# Side-chain choices for a nanobody against a sulfurtransferase

The target was a sulfurtransferase from Verrucomicrobiae, possibly a single domain of it: MKKIIALIAVIFAVNVQAGEYPDISIADLEKAIKSGKVAIIDVNGKNSYTKRGHIPGAVSFSNKDALAKQLSKVGKDTLVVAYCGSSRCSAYKRGASAAEALGYKNVKHLSAGIAGWIKAGKKVAKK

The starting binder was a nanobody (VHH): QVQLVESGGGLVQPGRSLRLSCAASGYIDDIALMAWYRQAPGKQRELVASIVFDFFTKYADSVKGRFTISRDNGKNTVYLQMNSLKPEDTAVYYCNVDKKDYWGQGTQVTVSS

The two are predicted to dock like this:
């Protein structure tokens, strides 16, 4: 009796966290970049990544080989930050969910996106 | 809305190979995680292999070195190459996307002398 009930409860608990990722501020992301202890995923498409620019060190979600290479260089407890255009954009969830599926345990979202990053006067890379 | 159609199963002798395919329709965007599960008679459905993008793979210990999961870049079709098949691999094989509770009919694999 109790074993069956416990199995059901475990099944429900496993489903609770899908699709929700804590936010990170621009300031905290800058600190993480300076420490070198972060992987950053730009989920804005290839044209935005190269022309509007991306957060320094970010790899485009559109470039699966580069993304795989970057992620393979860091441990599963390393902070992974996904972002897209602005606070109105949810496309970051595709990058965040991929990192989560790969077993990265510390996945966050930069809600400011690339637009907020630029508005805050921060440097971008275009390569 | 998502439909999963598995194919490629059959009856084979031990030591032979099969290649399973699964097409996921109803998706127009990126699917991050695709996977193969199997269910033998009287057993729970179990993960066999999973792939994130077309690159990162994970395998059940019982199939490592014998099975290979793959998918074409940008397609919603996942494959399972099953080599050196054993009677213990006999099961209905199901594919899955993003760990959603959507299942097709599956494809039967029977490994028998």
């Amino acid at each position: 009796m109790k074993k069956i009930i416990a199995l059901i409860a475990v099944i429900f608990a496993v489903n609770v966290q899908a699709g929700e990722y804590p936010d990170i501020s621009i300031a905290d992301l800058e600190k993480a970049i300076k420490s070198g202890k972060v992987a950053i995923i730009d989920v804005n498409g290839k044209n935005s990544y190269t022309k509007r620019g991306h957060i320094p060190g970010a790899v485009s979600f559109s470039n699966k080989d580069a993304l795989a290479k970057q992620l393979s260089k860091v441990g599963k407890d390393t902070l992974v930050v996904a972002y897209c255009g602005s606070s109105r954009c949810s496309a970051y969830k595709r990058g965040a969910s991929a990192a989560e599926a790969l077993g990265y345990k510390n996945v966050k979202h930069l809600s400011a996106g690339i637009a907020g990053w630029i508005k805050a006067g921060k440097k971008v890379a275009k390569k | 809305q998502v439909q999963l159609v598995e194919s490629g199963g059959g009856l084979v002798q031990p030591g032979r190979s099969l290649r399973l395919s699964c097409a996921a329709s109803g998706y127009i965007d990126d699917i991050a995680l695709m996977a193969w599960y199997r269910q033998a008679p009287g057993k729970q459905r179990e993960l066999v292999a999973s792939i994130v993008f077309d690159f990162f793979t994970k395998y059940a210990d019982s199939v490592k070195g014998r099975f290979t999961i793959s998918r074409d870049n940008g397609k919603n079709t996942v494959y399972l190459q099953m080599n050196s098949l054993k009677p213990e691999d006999t099961a209905v094989y199901y594919c899955n996307v993003d760990k959603k509770d959507y299942w097709g009919q599956g494809t039967q694999v029977t490994v028998s002398s």

The target site comprised the loop residue F61 and the helical residues K64, D65, L67, A68, K93, R94, S97, A98, A101 and L102, a mixture of nonpolar and charged surface. Both chains are numbered sequentially, without an antibody numbering scheme.

All structures and binding outcomes described here were computed rather than measured. Each trial made one edit to the current lead, the best design up to that point. The first lead was the starting nanobody, which could not be placed reliably on the target.

## Trial 1: V52K

The edit V52K put a long, positively charged lysine in the nanobody's CDR2, where the valine had no established contacts. Upon this edit, the complex was predicted to form less readily, and the starting design remained the lead. The variant also lacked a reliable pose, so no contacts could explain the difference.

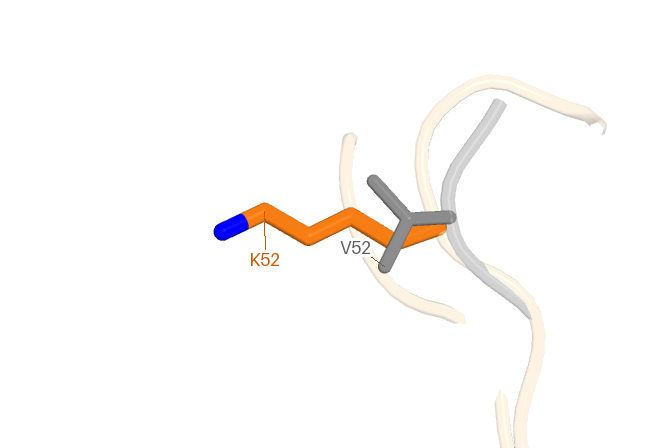
The V52K edit, with the old binder laid onto the new pose; close-ups show the old side chain in gray, the new in orange and target residues in blue, though none is near enough here. Throughout, dashed lines are the polar contacts of just the one model drawn; the text counts only contacts that most of the models share.

## Trial 2: F53E

F53E exchanged the next CDR2 residue, a phenylalanine likewise without known partners, for glutamate. For this variant, the predicted strength of binding grew, and it became the current lead.

The nanobody now had a well-defined pose, in which E53 lay against target F61 and formed a salt bridge with target R94. Pairing opposite charges probably helped fix the binder in one orientation.

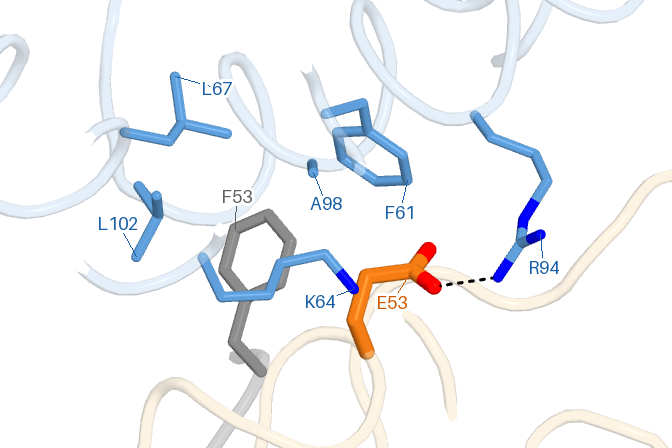
The F53E edit with target residues including F61, K64 and R94.

## Trial 3: F56L

In CDR2, F56 rested on target A68 and L102, and F56L replaced its ring with a smaller, branched side chain. By the model's reckoning, the variant was a much weaker binder than the current lead, and it was discarded. No dependable pose remained. Leucine is also hydrophobic, which suggested that size or flatness mattered here too.

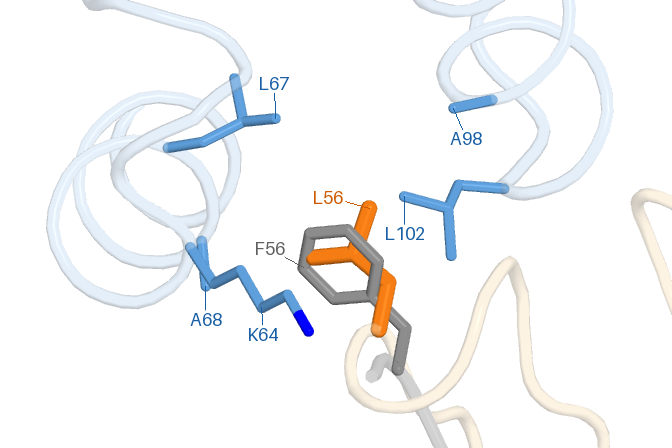
The F56L edit with target residues including L67, A68 and L102.

## Trial 4: F56W

F56W gave the same position, over target A68 and L102, a larger aromatic ring system. With this edit, the binder's predicted hold on the target tightened, and the variant became the current lead, carrying F53E and F56W.

W56 kept the earlier contacts and also reached target K64 and L67. Nearby, binder E53 came to touch K64, while binder D54 lost its salt bridge to that lysine. The broader ring probably buried enough nonpolar surface to outweigh the lost ion pair.

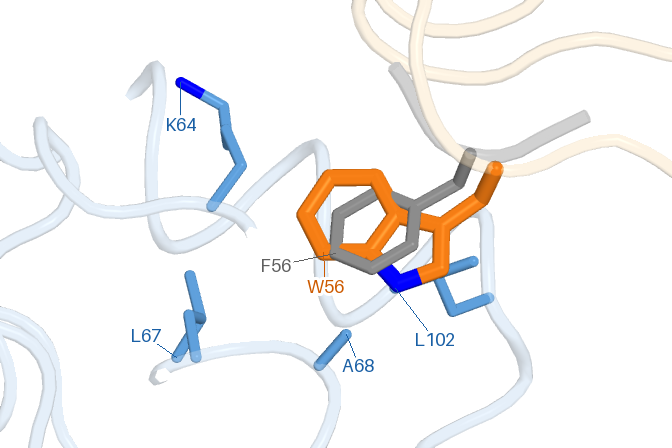
The F56W edit with target K64, L67, A68 and L102.

## Trial 5: K99L

K99L placed leucine in CDR3, at a lysine that made no lasting contact with the target. Upon this edit, the complex was predicted to form far less readily, and the lead stood. The pose became uncertain, which the contacts did not explain. An indirect effect on the shape of the nanobody's loops was one possibility.

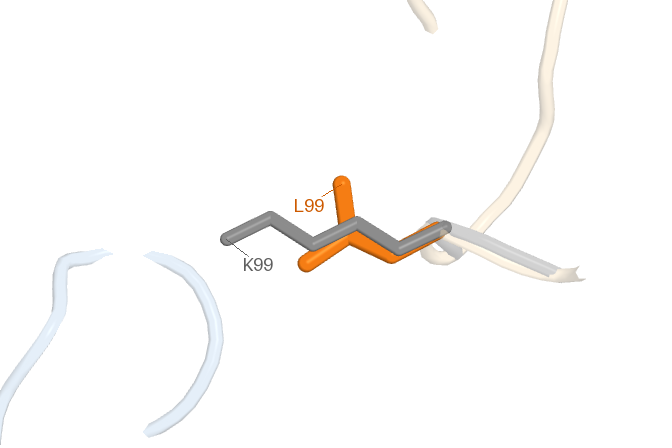
The K99L edit laid onto the earlier design's pose, with no target residue near enough to draw.

## Trial 6: F55D

The CDR2 residue F55 lay across target K64, D65 and A68, and F55D swapped it for a short, acidic side chain. Predicted binding strength shrank sharply, so the edit was dropped. The variant could not be placed with confidence. Aspartate might have paired with target K64, but it removed the ring and risked repelling target D65.

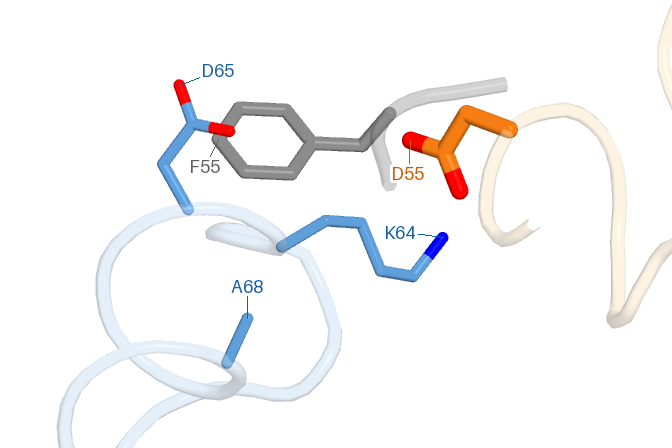
The F55D edit with target K64, D65 and A68.

## Trial 7: V52H

In the current lead, V52 sat against target A98, A101 and L102. V52H introduced a larger, polar ring there. The model judged this variant a far weaker binder, and valine stayed. No clear pose emerged, probably because histidine fitted poorly against a close, nonpolar stretch of helix.

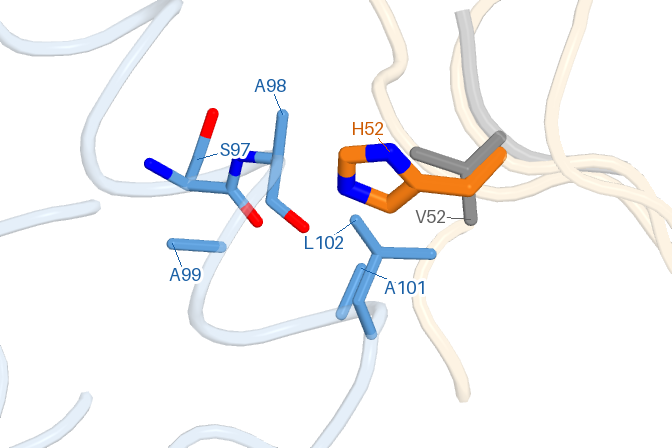
The V52H edit laid onto the earlier design's pose, with target residues including A98, A101 and L102.

## Trial 8: F55A

F55A trimmed the ring that covered target K64, D65 and A68 to a methyl group. With this edit, the predicted hold loosened greatly, and the lead was unchanged. Again the pose was unresolved. Because alanine adds no charge, losing the ring was the simplest explanation for both results at binder position 55.

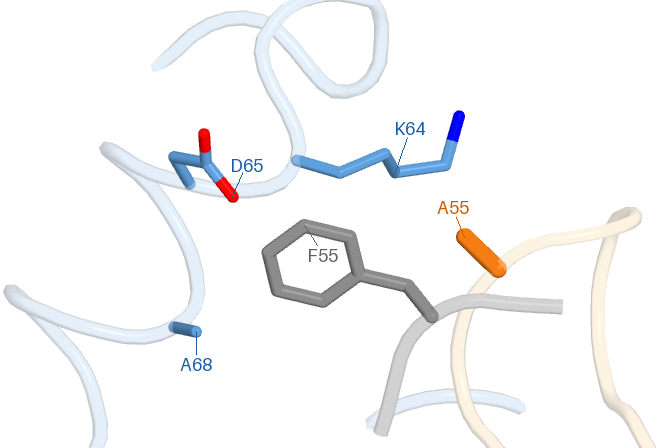
The F55A edit with target K64, D65 and A68.

## Trial 9: A32Y

A32Y put tyrosine in CDR1, in place of an alanine that touched target S97. Upon this edit, the complex was predicted to form less readily, and the variant was set aside.

Y32 reached target K93 and R94 as well as S97, but the binder shifted. Its V52 left target A101 and L102 and met S97, and its F55 lost target D65. Binder W56 gained target A98, and binder K58 gained target A101. The bulky ring apparently displaced CDR2, at a cost the new contacts did not repay.

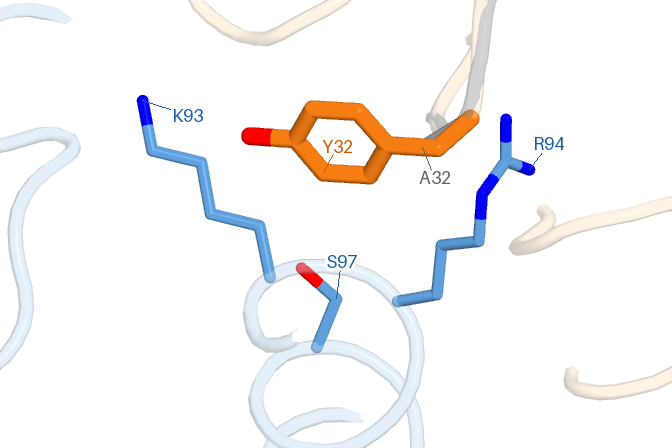
The A32Y edit, with the old binder laid onto the new pose, beside target K93, R94 and S97.

## Trial 10: A32Q

A32Q replaced the same alanine, next to target S97, with a flexible, polar glutamine. For this variant, predicted binding strength fell steeply, and alanine was retained. There was no trustworthy pose to inspect. Together with the tyrosine result, this suggested little room at the position, although the contacts did not show why glutamine fared worse.

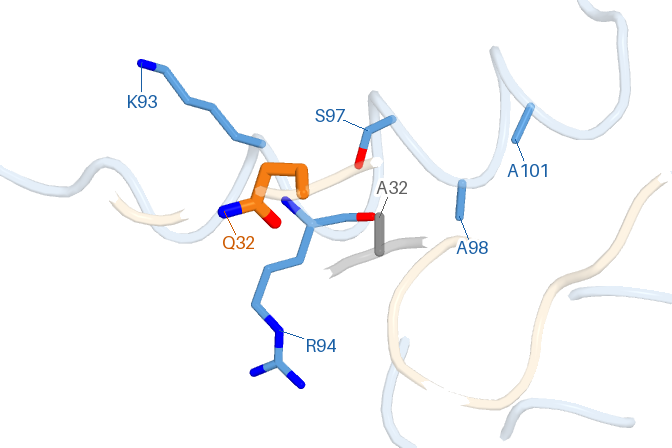
The A32Q edit with target residues including R94, S97 and A98.

## Trial 11: W56Q

Binder W56 spanned target K64, L67, A68 and L102, and W56Q exchanged its rings for an amide. By the model's reckoning, the variant bound much more weakly than the current lead, and it was not kept. Its placement was uncertain. A narrow, polar side chain presumably covered this largely nonpolar patch poorly.

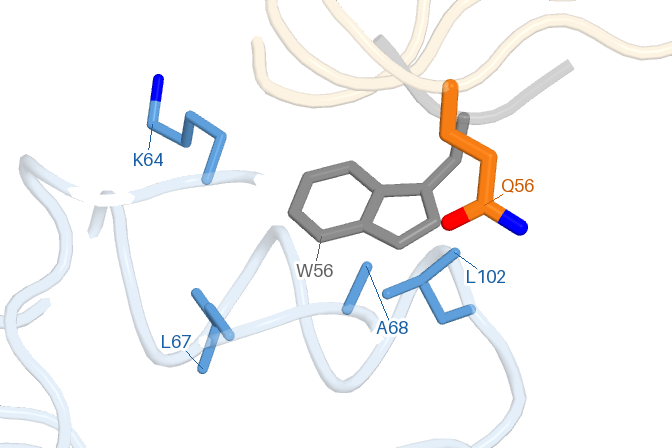
The W56Q edit with target K64, L67, A68 and L102.

## Trial 12: E53W

E53W put tryptophan in place of the glutamate that touched target F61 and K64 and paired with target R94. With this edit, the predicted hold slackened considerably, so glutamate stayed.

W53 lay against target F61 and R94 and hydrogen-bonded to the backbone of R94, but the salt bridge and the K64 contact were gone. Binder F55 traded target D65 for F61, binder W56 gained target A98, and binder V52 lost target L102. Neutral bulk seemed a poor substitute for the charge pair.

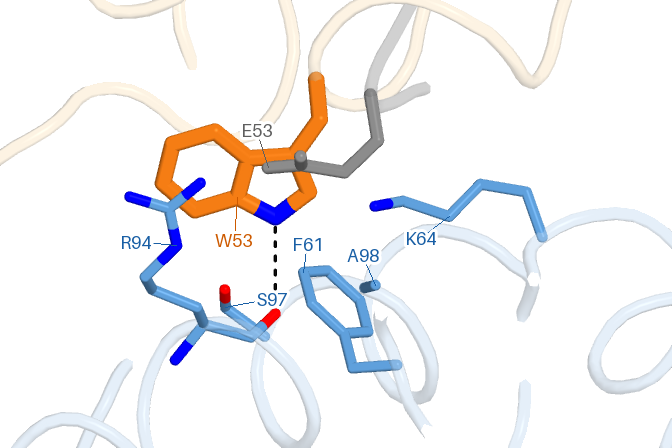
The E53W edit with target residues including F61, K64 and R94.

## Trial 13: W56V

W56V substituted a compact valine for the tryptophan lying over target K64, L67, A68 and L102. Upon this edit, the complex was predicted to form much less readily, and the lead was retained. No settled pose was found. Like leucine, valine was hydrophobic but probably too small to bridge the patch.

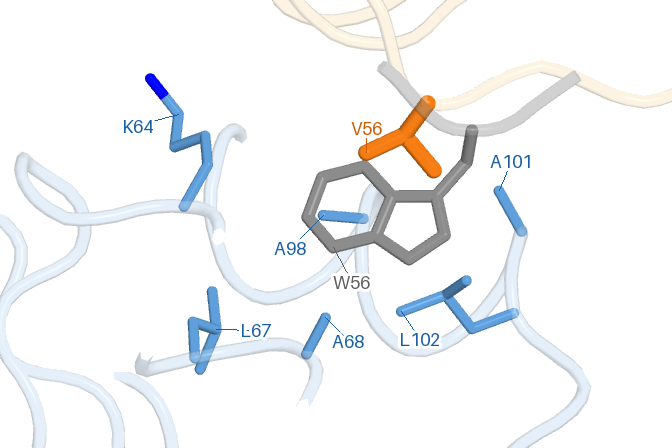
The W56V edit with target residues including K64, L67, A68 and L102.

## Trial 14: D30I

In CDR1, D30 touched target R94 and formed a salt bridge with it. D30I replaced this acid with a nonpolar, branched side chain. Predicted binding strength grew substantially, and the variant became the current lead, adding D30I to F53E and F56W.

I30 gave up the salt bridge and nestled against target K93 and R94. Lysine and arginine have hydrocarbon stems, which isoleucine can cover. Since binder E53 already paired with R94, a second acid may have offered less than this packing did.

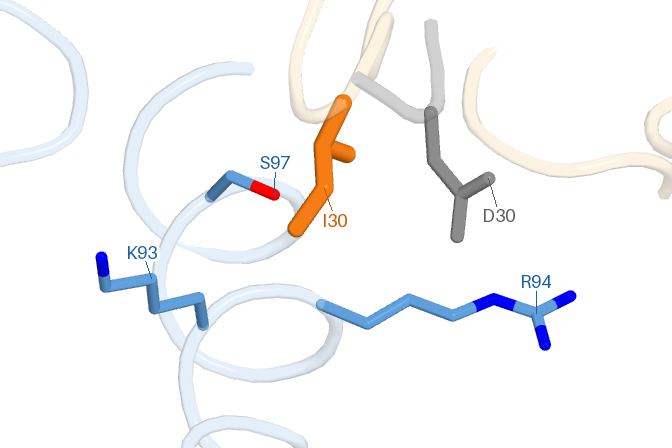
The D30I edit with target K93, R94 and S97.

## Trial 15: E53Y

Binder E53 now contacted target F61, K64 and R94, with its salt bridge to R94 intact. E53Y replaced it with tyrosine. The model rated the variant a far weaker binder than the current lead, and it was discarded.

Y53 touched target F61, R94 and A98 and hydrogen-bonded to target S97, but the salt bridge vanished and the pose moved. Binder I30 lost target K93 and R94, and binder F55 exchanged target D65 for F61. As with phenylalanine and tryptophan, an uncharged ring apparently could not anchor the binder as glutamate did.

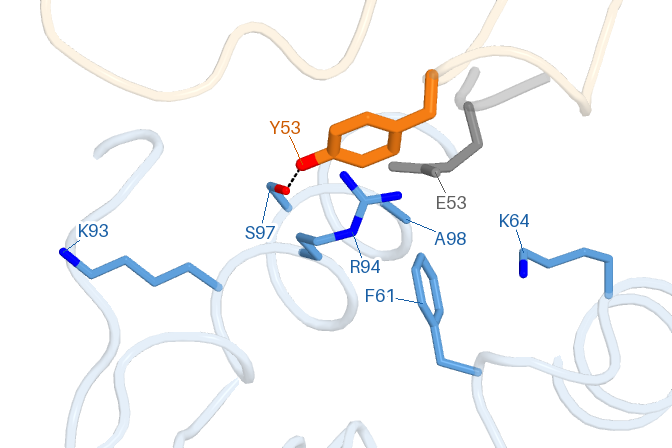
The E53Y edit with target residues including F61, R94, S97 and A98.

## Trial 16: V52M

V52M lengthened the side chain facing target A98, A101 and L102 while keeping it nonpolar. With this edit, the predicted hold loosened markedly, and the lead stood. The variant had no reliable pose. Lysine, histidine and methionine differ in chemistry but are all larger than valine, so limited space was the likeliest common cause.

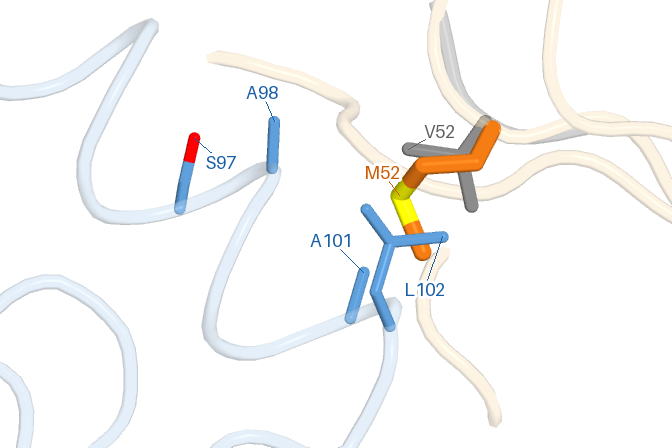
The V52M edit laid onto the earlier design's pose, with target S97, A98, A101 and L102.

## What the target wants from a binder

The best design carried D30I, F53E and F56W. It had a confidently modelled interface and was predicted to bind far better than the starting nanobody.

Its sequence was: QVQLVESGGGLVQPGRSLRLSCAASGYIDIIALMAWYRQAPGKQRELVASIVEDFWTKYADSVKGRFTISRDNGKNTVYLQMNSLKPEDTAVYYCNVDKKDYWGQGTQVTVSS

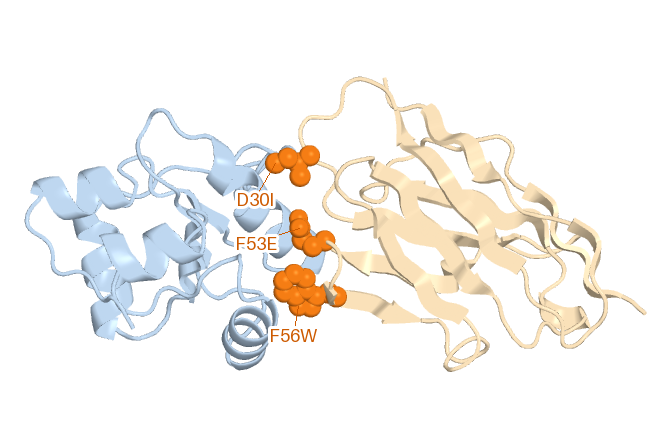
The final complex, with the target in pale blue, the binder in pale orange and side chains that differ from the start as orange spheres.

The predictions favored an interface carried by CDR2, with support from CDR1. In CDR2, they favored glutamate at position 53 to pair with target R94, phenylalanine at 55 against target K64 and D65, and tryptophan at 56 across target K64, L67, A68 and L102. A compact valine at 52 suited target A98, A101 and L102. In CDR1, isoleucine at 30 was preferred to aspartate beside target K93 and R94, and a small alanine at 32 suited target S97.

They disfavored larger side chains at binder positions 32 and 52, aromatic rings at 53, and smaller, nonaromatic residues at 55 and 56. Binder K99 also appeared worth keeping, although it had no steady target contact and only leucine was tried in its place.